# Mutations in a minibinder against FliN

The target was the flagellar motor switch protein FliN from a Vulcanimicrobiota bacterium.

Target sequence: MISDARTFGGSENVGLLMHVPLHLTVELGSCEMSIAEILKLGTGSIVELERAASHPVDLLANSKPIARGEIVAIEEKFGLRITELLV

Starting binder: MPPIVRMTVKLTVPPFDPDAPVNPARLELTLTTEDGARTEQRYEADVAVDRRGRPVVARIAGGDITLERAPDGRIRIIFN

All structures and effects on binding described here were computed, not measured.

## Step 1: R6P and L11F

With R6P and L11F, predicted binding got worse. Both sat in the binder's first strand, where R6 had formed salt bridges with target E32 and E50 and a hydrogen bond to S30, while L11 had paired with the backbone of target V26 and rested against L28. The variant could not be placed reliably. Proline removes both a charge and a backbone NH, but the bulkier phenylalanine may also have mattered.

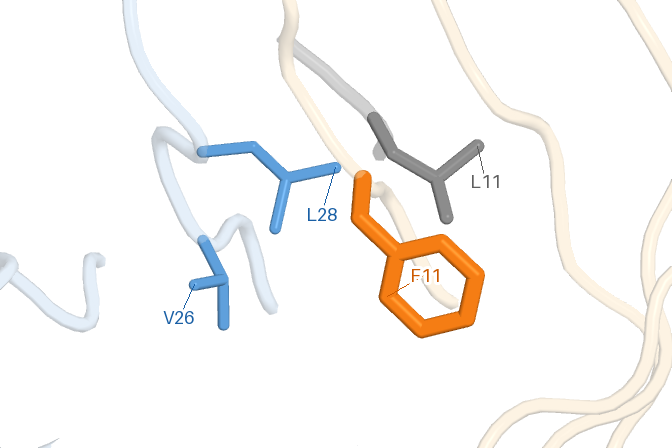
L11F beside target V26 and L28, with the old side chain gray, the new one orange and target residues blue. The close-ups each come from a single predicted structure, whose polar contacts are dashed; only those that persist from model to model count as bonds in the text.

## Step 2: R6F and I77V

R6F and I77V sent predicted binding downward. Again no dependable pose emerged. Phenylalanine could not have reproduced the salt bridges of R6, and valine shortened a sixth-strand residue that had leaned on target L49. Losing the arginine was a plausible cause shared with step 1, though neither step isolated it.

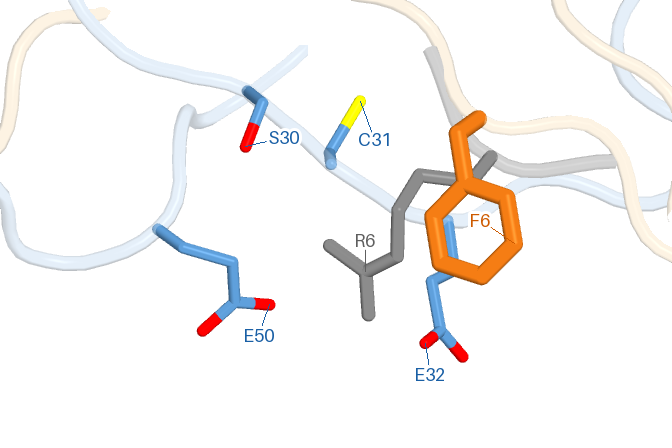
R6F with target S30, C31, E32 and E50.

## Step 3: P15D

For P15D, the prediction was a gain in binding over the starting design. In the loop after the first strand, proline had only grazed target L22, whereas aspartate settled against P21. Binder F16 also came to lie on target L22, although T12 lost its hydrogen bond to target T25. With no new salt bridge, the benefit probably came from letting the loop adjust. This variant became the current lead.

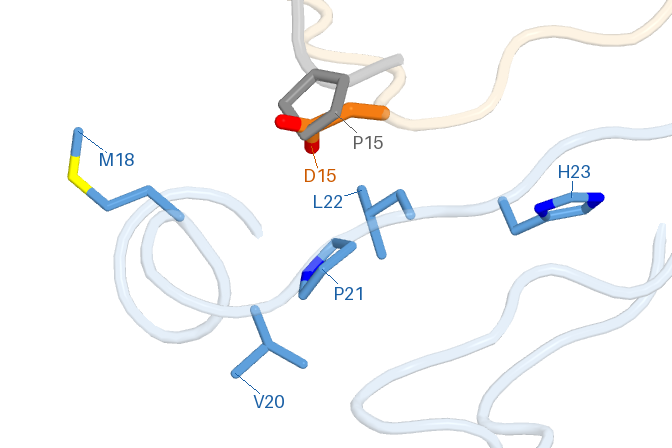
P15D with target M18, V20, P21, L22 and H23.

## Step 4: K10R

The predicted outcome of K10R for engagement of the target was essentially no change. Lysine in the first strand had already lain against target E27, and arginine added a salt bridge to it. Both are long and positive, so the exchange may have offered little that was new. It was not kept.

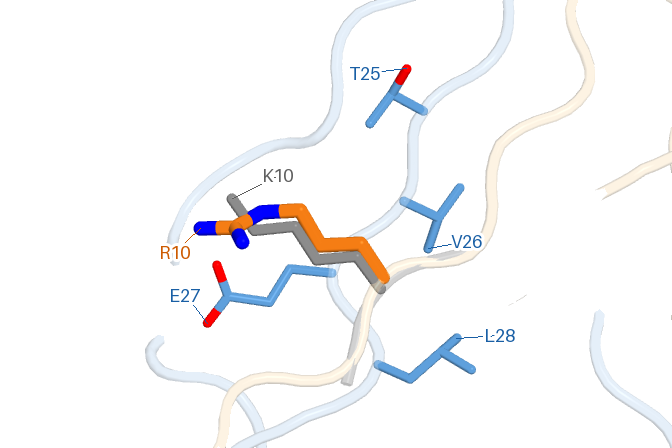
K10R with target T25, V26, E27 and L28.

## Step 5: M7K and D15E

When it came to M7K and D15E, modelled binding weakened. First-strand K7 preserved the backbone bond to target C31 but lost methionine's packing against it. The longer E15 left target P21 and merely brushed L22. Either a charge in a largely nonpolar spot or a poorer loop fit could have been responsible.

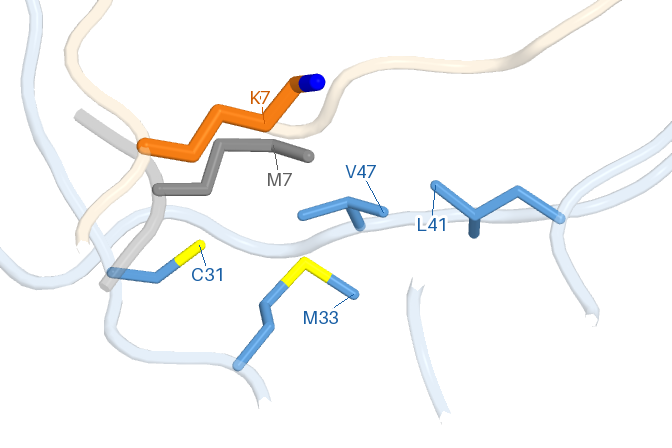
M7K with target C31, M33, L41 and V47.

## Step 6: R26K

Under R26K, predicted binding fell sharply. R26, in the binder's second strand, had made no consistent contact with the target, yet the lysine variant had no trustworthy pose. The contacts did not explain this result.

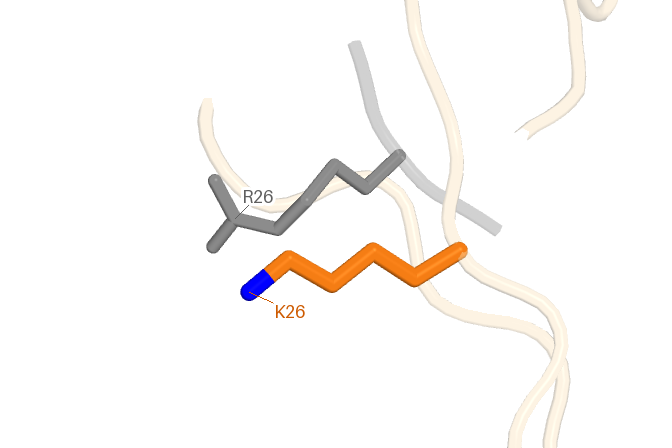
R26K, with no target residue near enough to be drawn.

## Step 7: P3E and R54Q

For P3E with R54Q, the prediction was a large loss of binding relative to the current lead. P3, just before the first strand, had met target I35 through packing and a backbone hydrogen bond. Fourth-strand R54 had only skimmed target I74 and L80. The variant's placement was too uncertain to show which mutation did the damage.

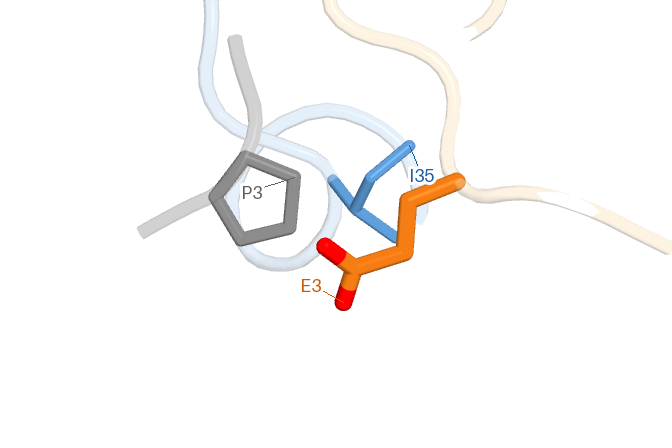
P3E near target I35, with the variant laid onto the earlier design's pose.

## Step 8: P14I

P14I left predicted engagement of the target about where it was. Both residues at this loop position made only glancing contact with target L22 and H23, so the extra hydrophobic bulk apparently found little to bury. New hydrogen bonds elsewhere, including binder V56 to target L80, brought no net advantage, and the lead stood.

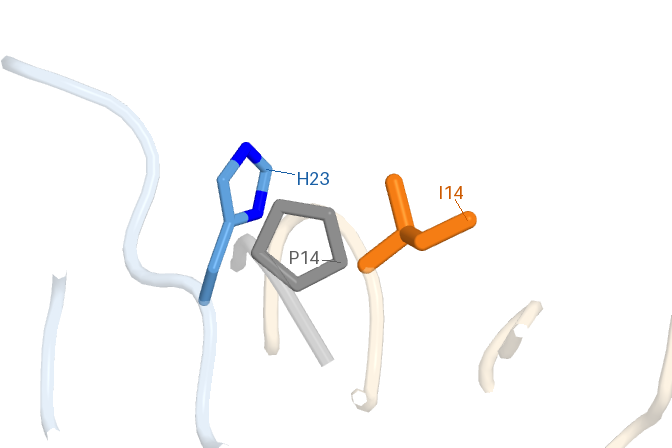
P14I near target H23, with the old binder laid onto the new pose.

## Step 9: P3D and I77V

With P3D and I77V, computed binding stayed about level. D3 retained proline's contacts with target I35, and V77 still paired with the backbone of target V47 and packed against L49. This tolerance of valine made R6F the likelier cause of the loss in step 2, although the background differed. Neither mutation was kept.

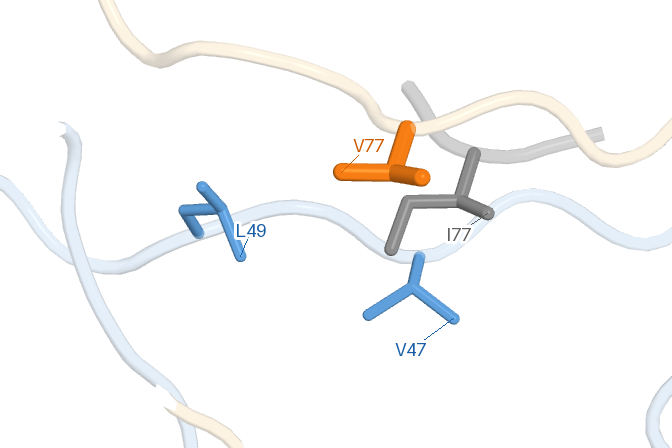
I77V with target V47 and L49.

## Step 10: V5T

V5T drove predicted binding steeply downward. First-strand V5 had paired with the backbone of target M33 and nestled against the helical residues I35 and I38. Threonine has nearly the same shape but replaces a methyl group with a hydroxyl, and the variant yielded no reliable pose. Burying a polar group against two isoleucines was the likely penalty.

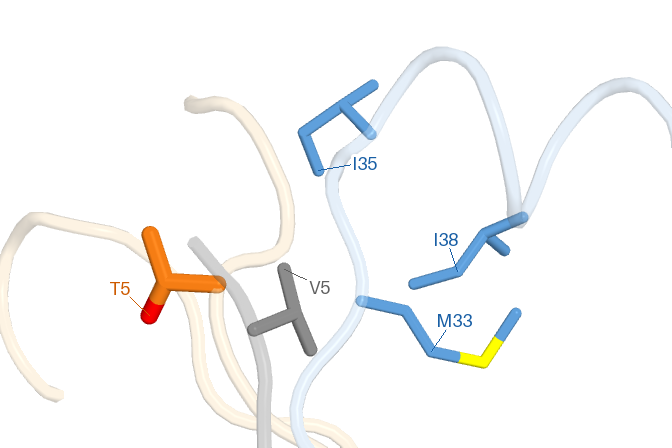
V5T near target M33, I35 and I38, with the variant laid onto the earlier design's pose.

## Step 11: K10R and P55L

For K10R with P55L, the prediction was a large gain in binding over the current lead. R10 again formed a salt bridge with target E27. In the fourth strand, P55 had hardly reached target G79 and L80, whereas leucine packed against L59 and L80 and made a backbone hydrogen bond with L80.

Since K10R alone had been neutral, P55L was the probable source of the gain. Leucine supplies the backbone NH that proline lacks, which suits pairing with a target strand. Both mutations were carried forward.

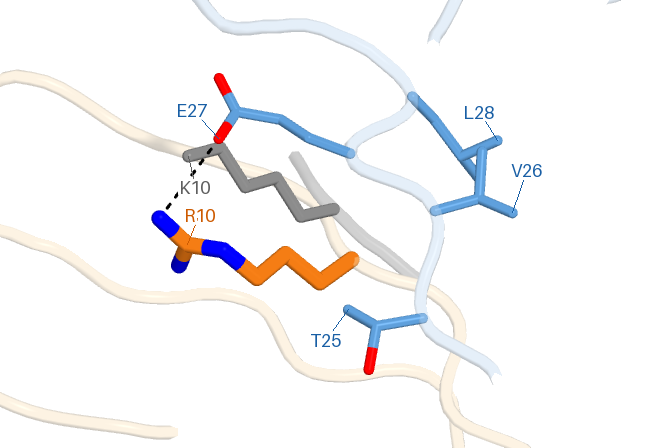
K10R with target T25, V26, E27 and L28.

## Step 12: L27M and F79Y

The predicted outcome of L27M and F79Y for engagement of the target was a large loss. Second-strand M27 pressed on target L28, which leucine had only brushed. At the end of the sixth strand, Y79 kept the backbone bonds to target G44 and S45 and the packing on L41, but lost phenylalanine's contact with V47. The hydroxyl may have suited this nonpolar patch poorly, though the two mutations were not separated.

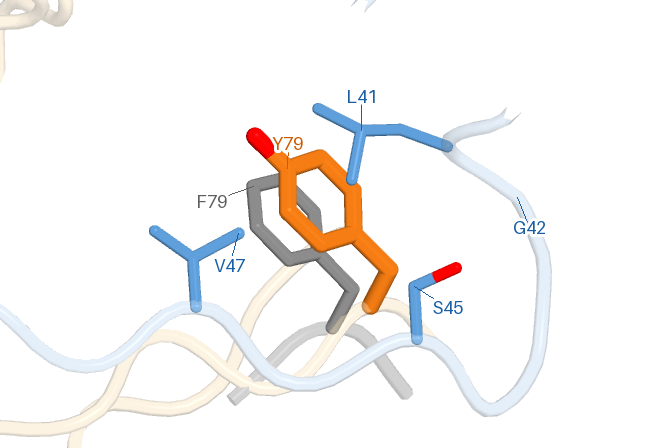
F79Y with target L41, G42, S45 and V47.

## Step 13: R26K and A70V

When R26K was combined with A70V, predicted binding improved. Neither new side chain held a steady target contact, and fifth-strand A70 had only grazed target E48. Nearby, binder D72 no longer sat close to E48, which may have eased repulsion between the two acids, although binder R74 and I75 each lost a packing contact.

R26K alone had fared very badly in an earlier background, so its effect appeared to depend on context, and the contacts offered no firm explanation. The pair entered the current lead.

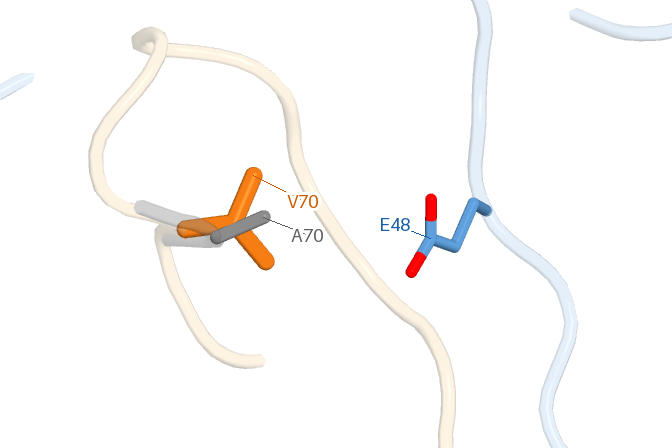
A70V near target E48.

## Step 14: P3D

P3D moved predicted binding in neither direction. In this lead, proline packed on target I35, and aspartate traded that contact for a backbone hydrogen bond to the same residue. As in step 9, the position seemed to accept either, and proline stayed.

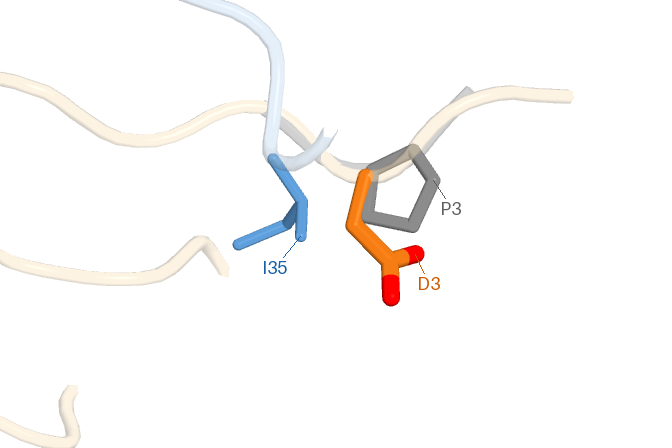
P3D beside target I35.

## Step 15: L55P

For the reversion L55P, the prediction was a large loss of binding against the current lead. The backbone hydrogen bond to target L80 vanished, and proline only skirted target F78, G79 and L80. Its neighbors loosened too: R54 left target R81, and V56 left target I74 and K77. This single mutation confirmed the importance of position 55 in the predictions, probably because it held the fourth strand against the target.

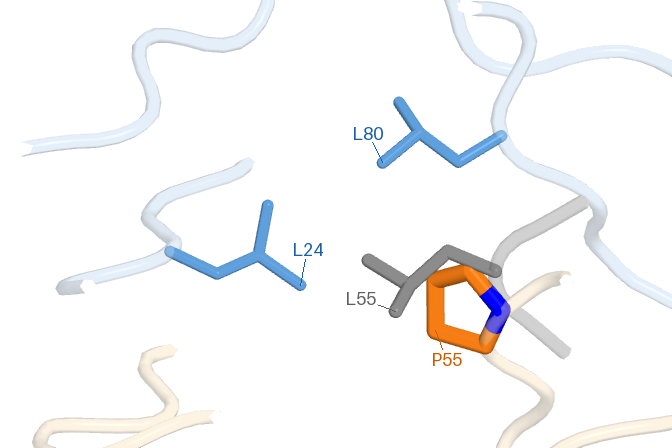
L55P with target L24 and L80.

## Step 16: V5F and R69W

The modelled outcome of V5F and R69W for engagement of the target was a loss. F5 kept valine's contacts with target M33, I35 and I38. Fifth-strand W69 still lay along target I71, V72 and A73 and reached F78, but gave up arginine's hydrogen bond to the I71 backbone. Extra aromatic surface apparently did not compensate for that bond, or else phenylalanine crowded the site at position 5.

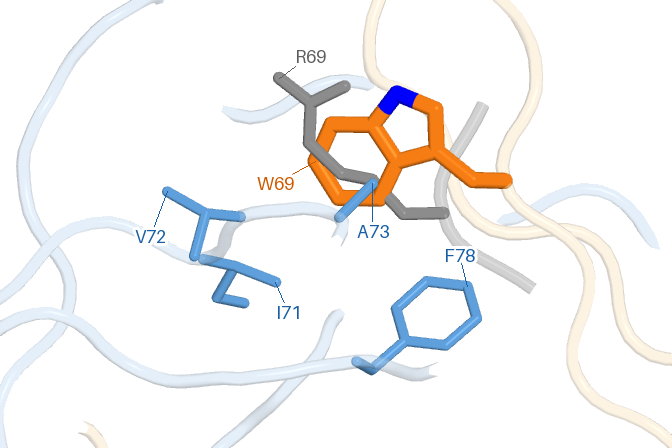
R69W with target I71, V72, A73 and F78.

## Step 17: L67Y and R76Q

With L67Y and R76Q, predicted binding declined. Fifth-strand Y67 rested on target F78 as leucine had, but nearby binder R69 lost its hold on target I71 and V72. Sixth-strand Q76 still touched target I46 and E48, but being neutral it could not keep the salt bridge to E48. Either disruption could have accounted for the result.

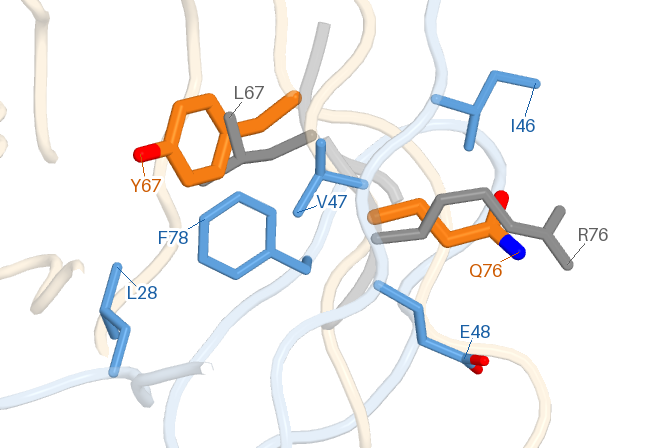
R76Q and L67Y with target L28, I46, V47, E48 and F78.

## Step 18: P3G and F16L

P3G and F16L took predicted binding sharply downward. G3 exchanged packing on target I35 for a backbone bond. In the loop, L16 kept its backbone bond and packing with target L22 and touched target F8, but lost the aromatic ring's contact with L24. A similar exchange at position 3 had been harmless with aspartate, casting suspicion on F16L, although glycine's flexibility could also have contributed.

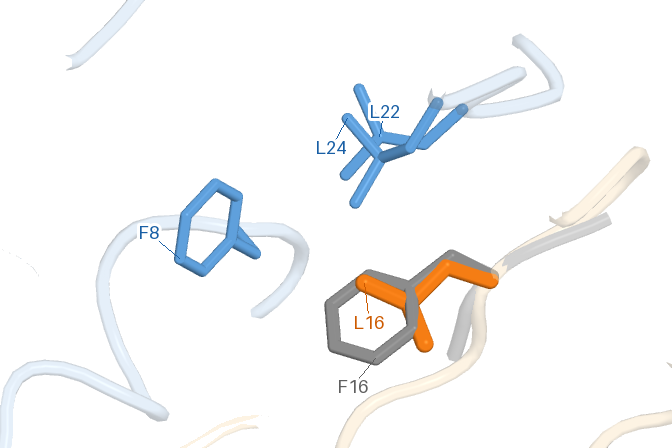
F16L with target F8, L22 and L24.

## The final design

The best design was the lead from step 13, carrying K10R, P15D, R26K, P55L and A70V. It had a confidently modelled interface and was predicted to bind far better than the starting design.

Final binder: MPPIVRMTVRLTVPDFDPDAPVNPAKLELTLTTEDGARTEQRYEADVAVDRRGRLVVARIAGGDITLERVPDGRIRIIFN

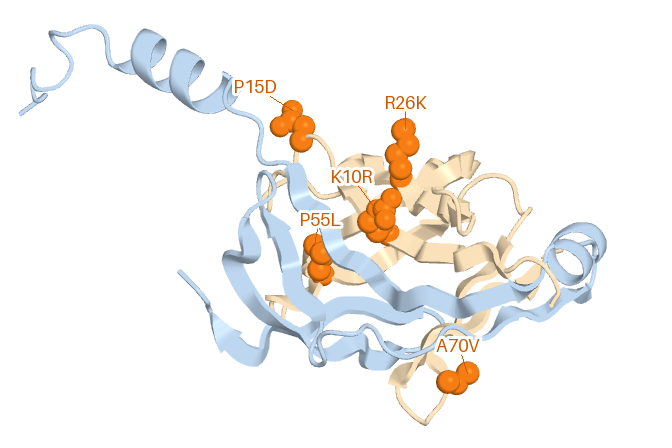
The whole final complex, with the target pale blue, the binder pale orange and side chains that differ from the start shown as orange spheres.

## What the target wants from a binder

The predictions favored backbone pairing along three stretches of the target. The binder's first strand and following loop ran along target L22 to M33, its sixth strand along target G44 to L49, and its fourth strand along target F78 to L80. Leucine in place of proline at binder position 55 was the best-supported gain, and aspartate in place of proline at 15 also helped.

Nonpolar side chains were favored over the target's hydrophobic patches, most clearly binder V5 against target I35 and I38. Paired mutations gave weaker support for M7 near target C31, F16 on target L22 and L24, and F79 on target L41 and V47. They also suggested keeping the binder's arginines at 6 for target E32, at 76 for target E48, and at 69 for the backbone of target I71.

The binder tolerated aspartate at 3, lysine or arginine at 10, isoleucine at 14 and valine at 77. The predictions argued against proline in a pairing strand, polar groups in nonpolar sites, and removal of those arginines. They also warned against judging a mutation by its contacts alone, since added bonds were sometimes neutral and position 26 mattered without any steady contact with the target.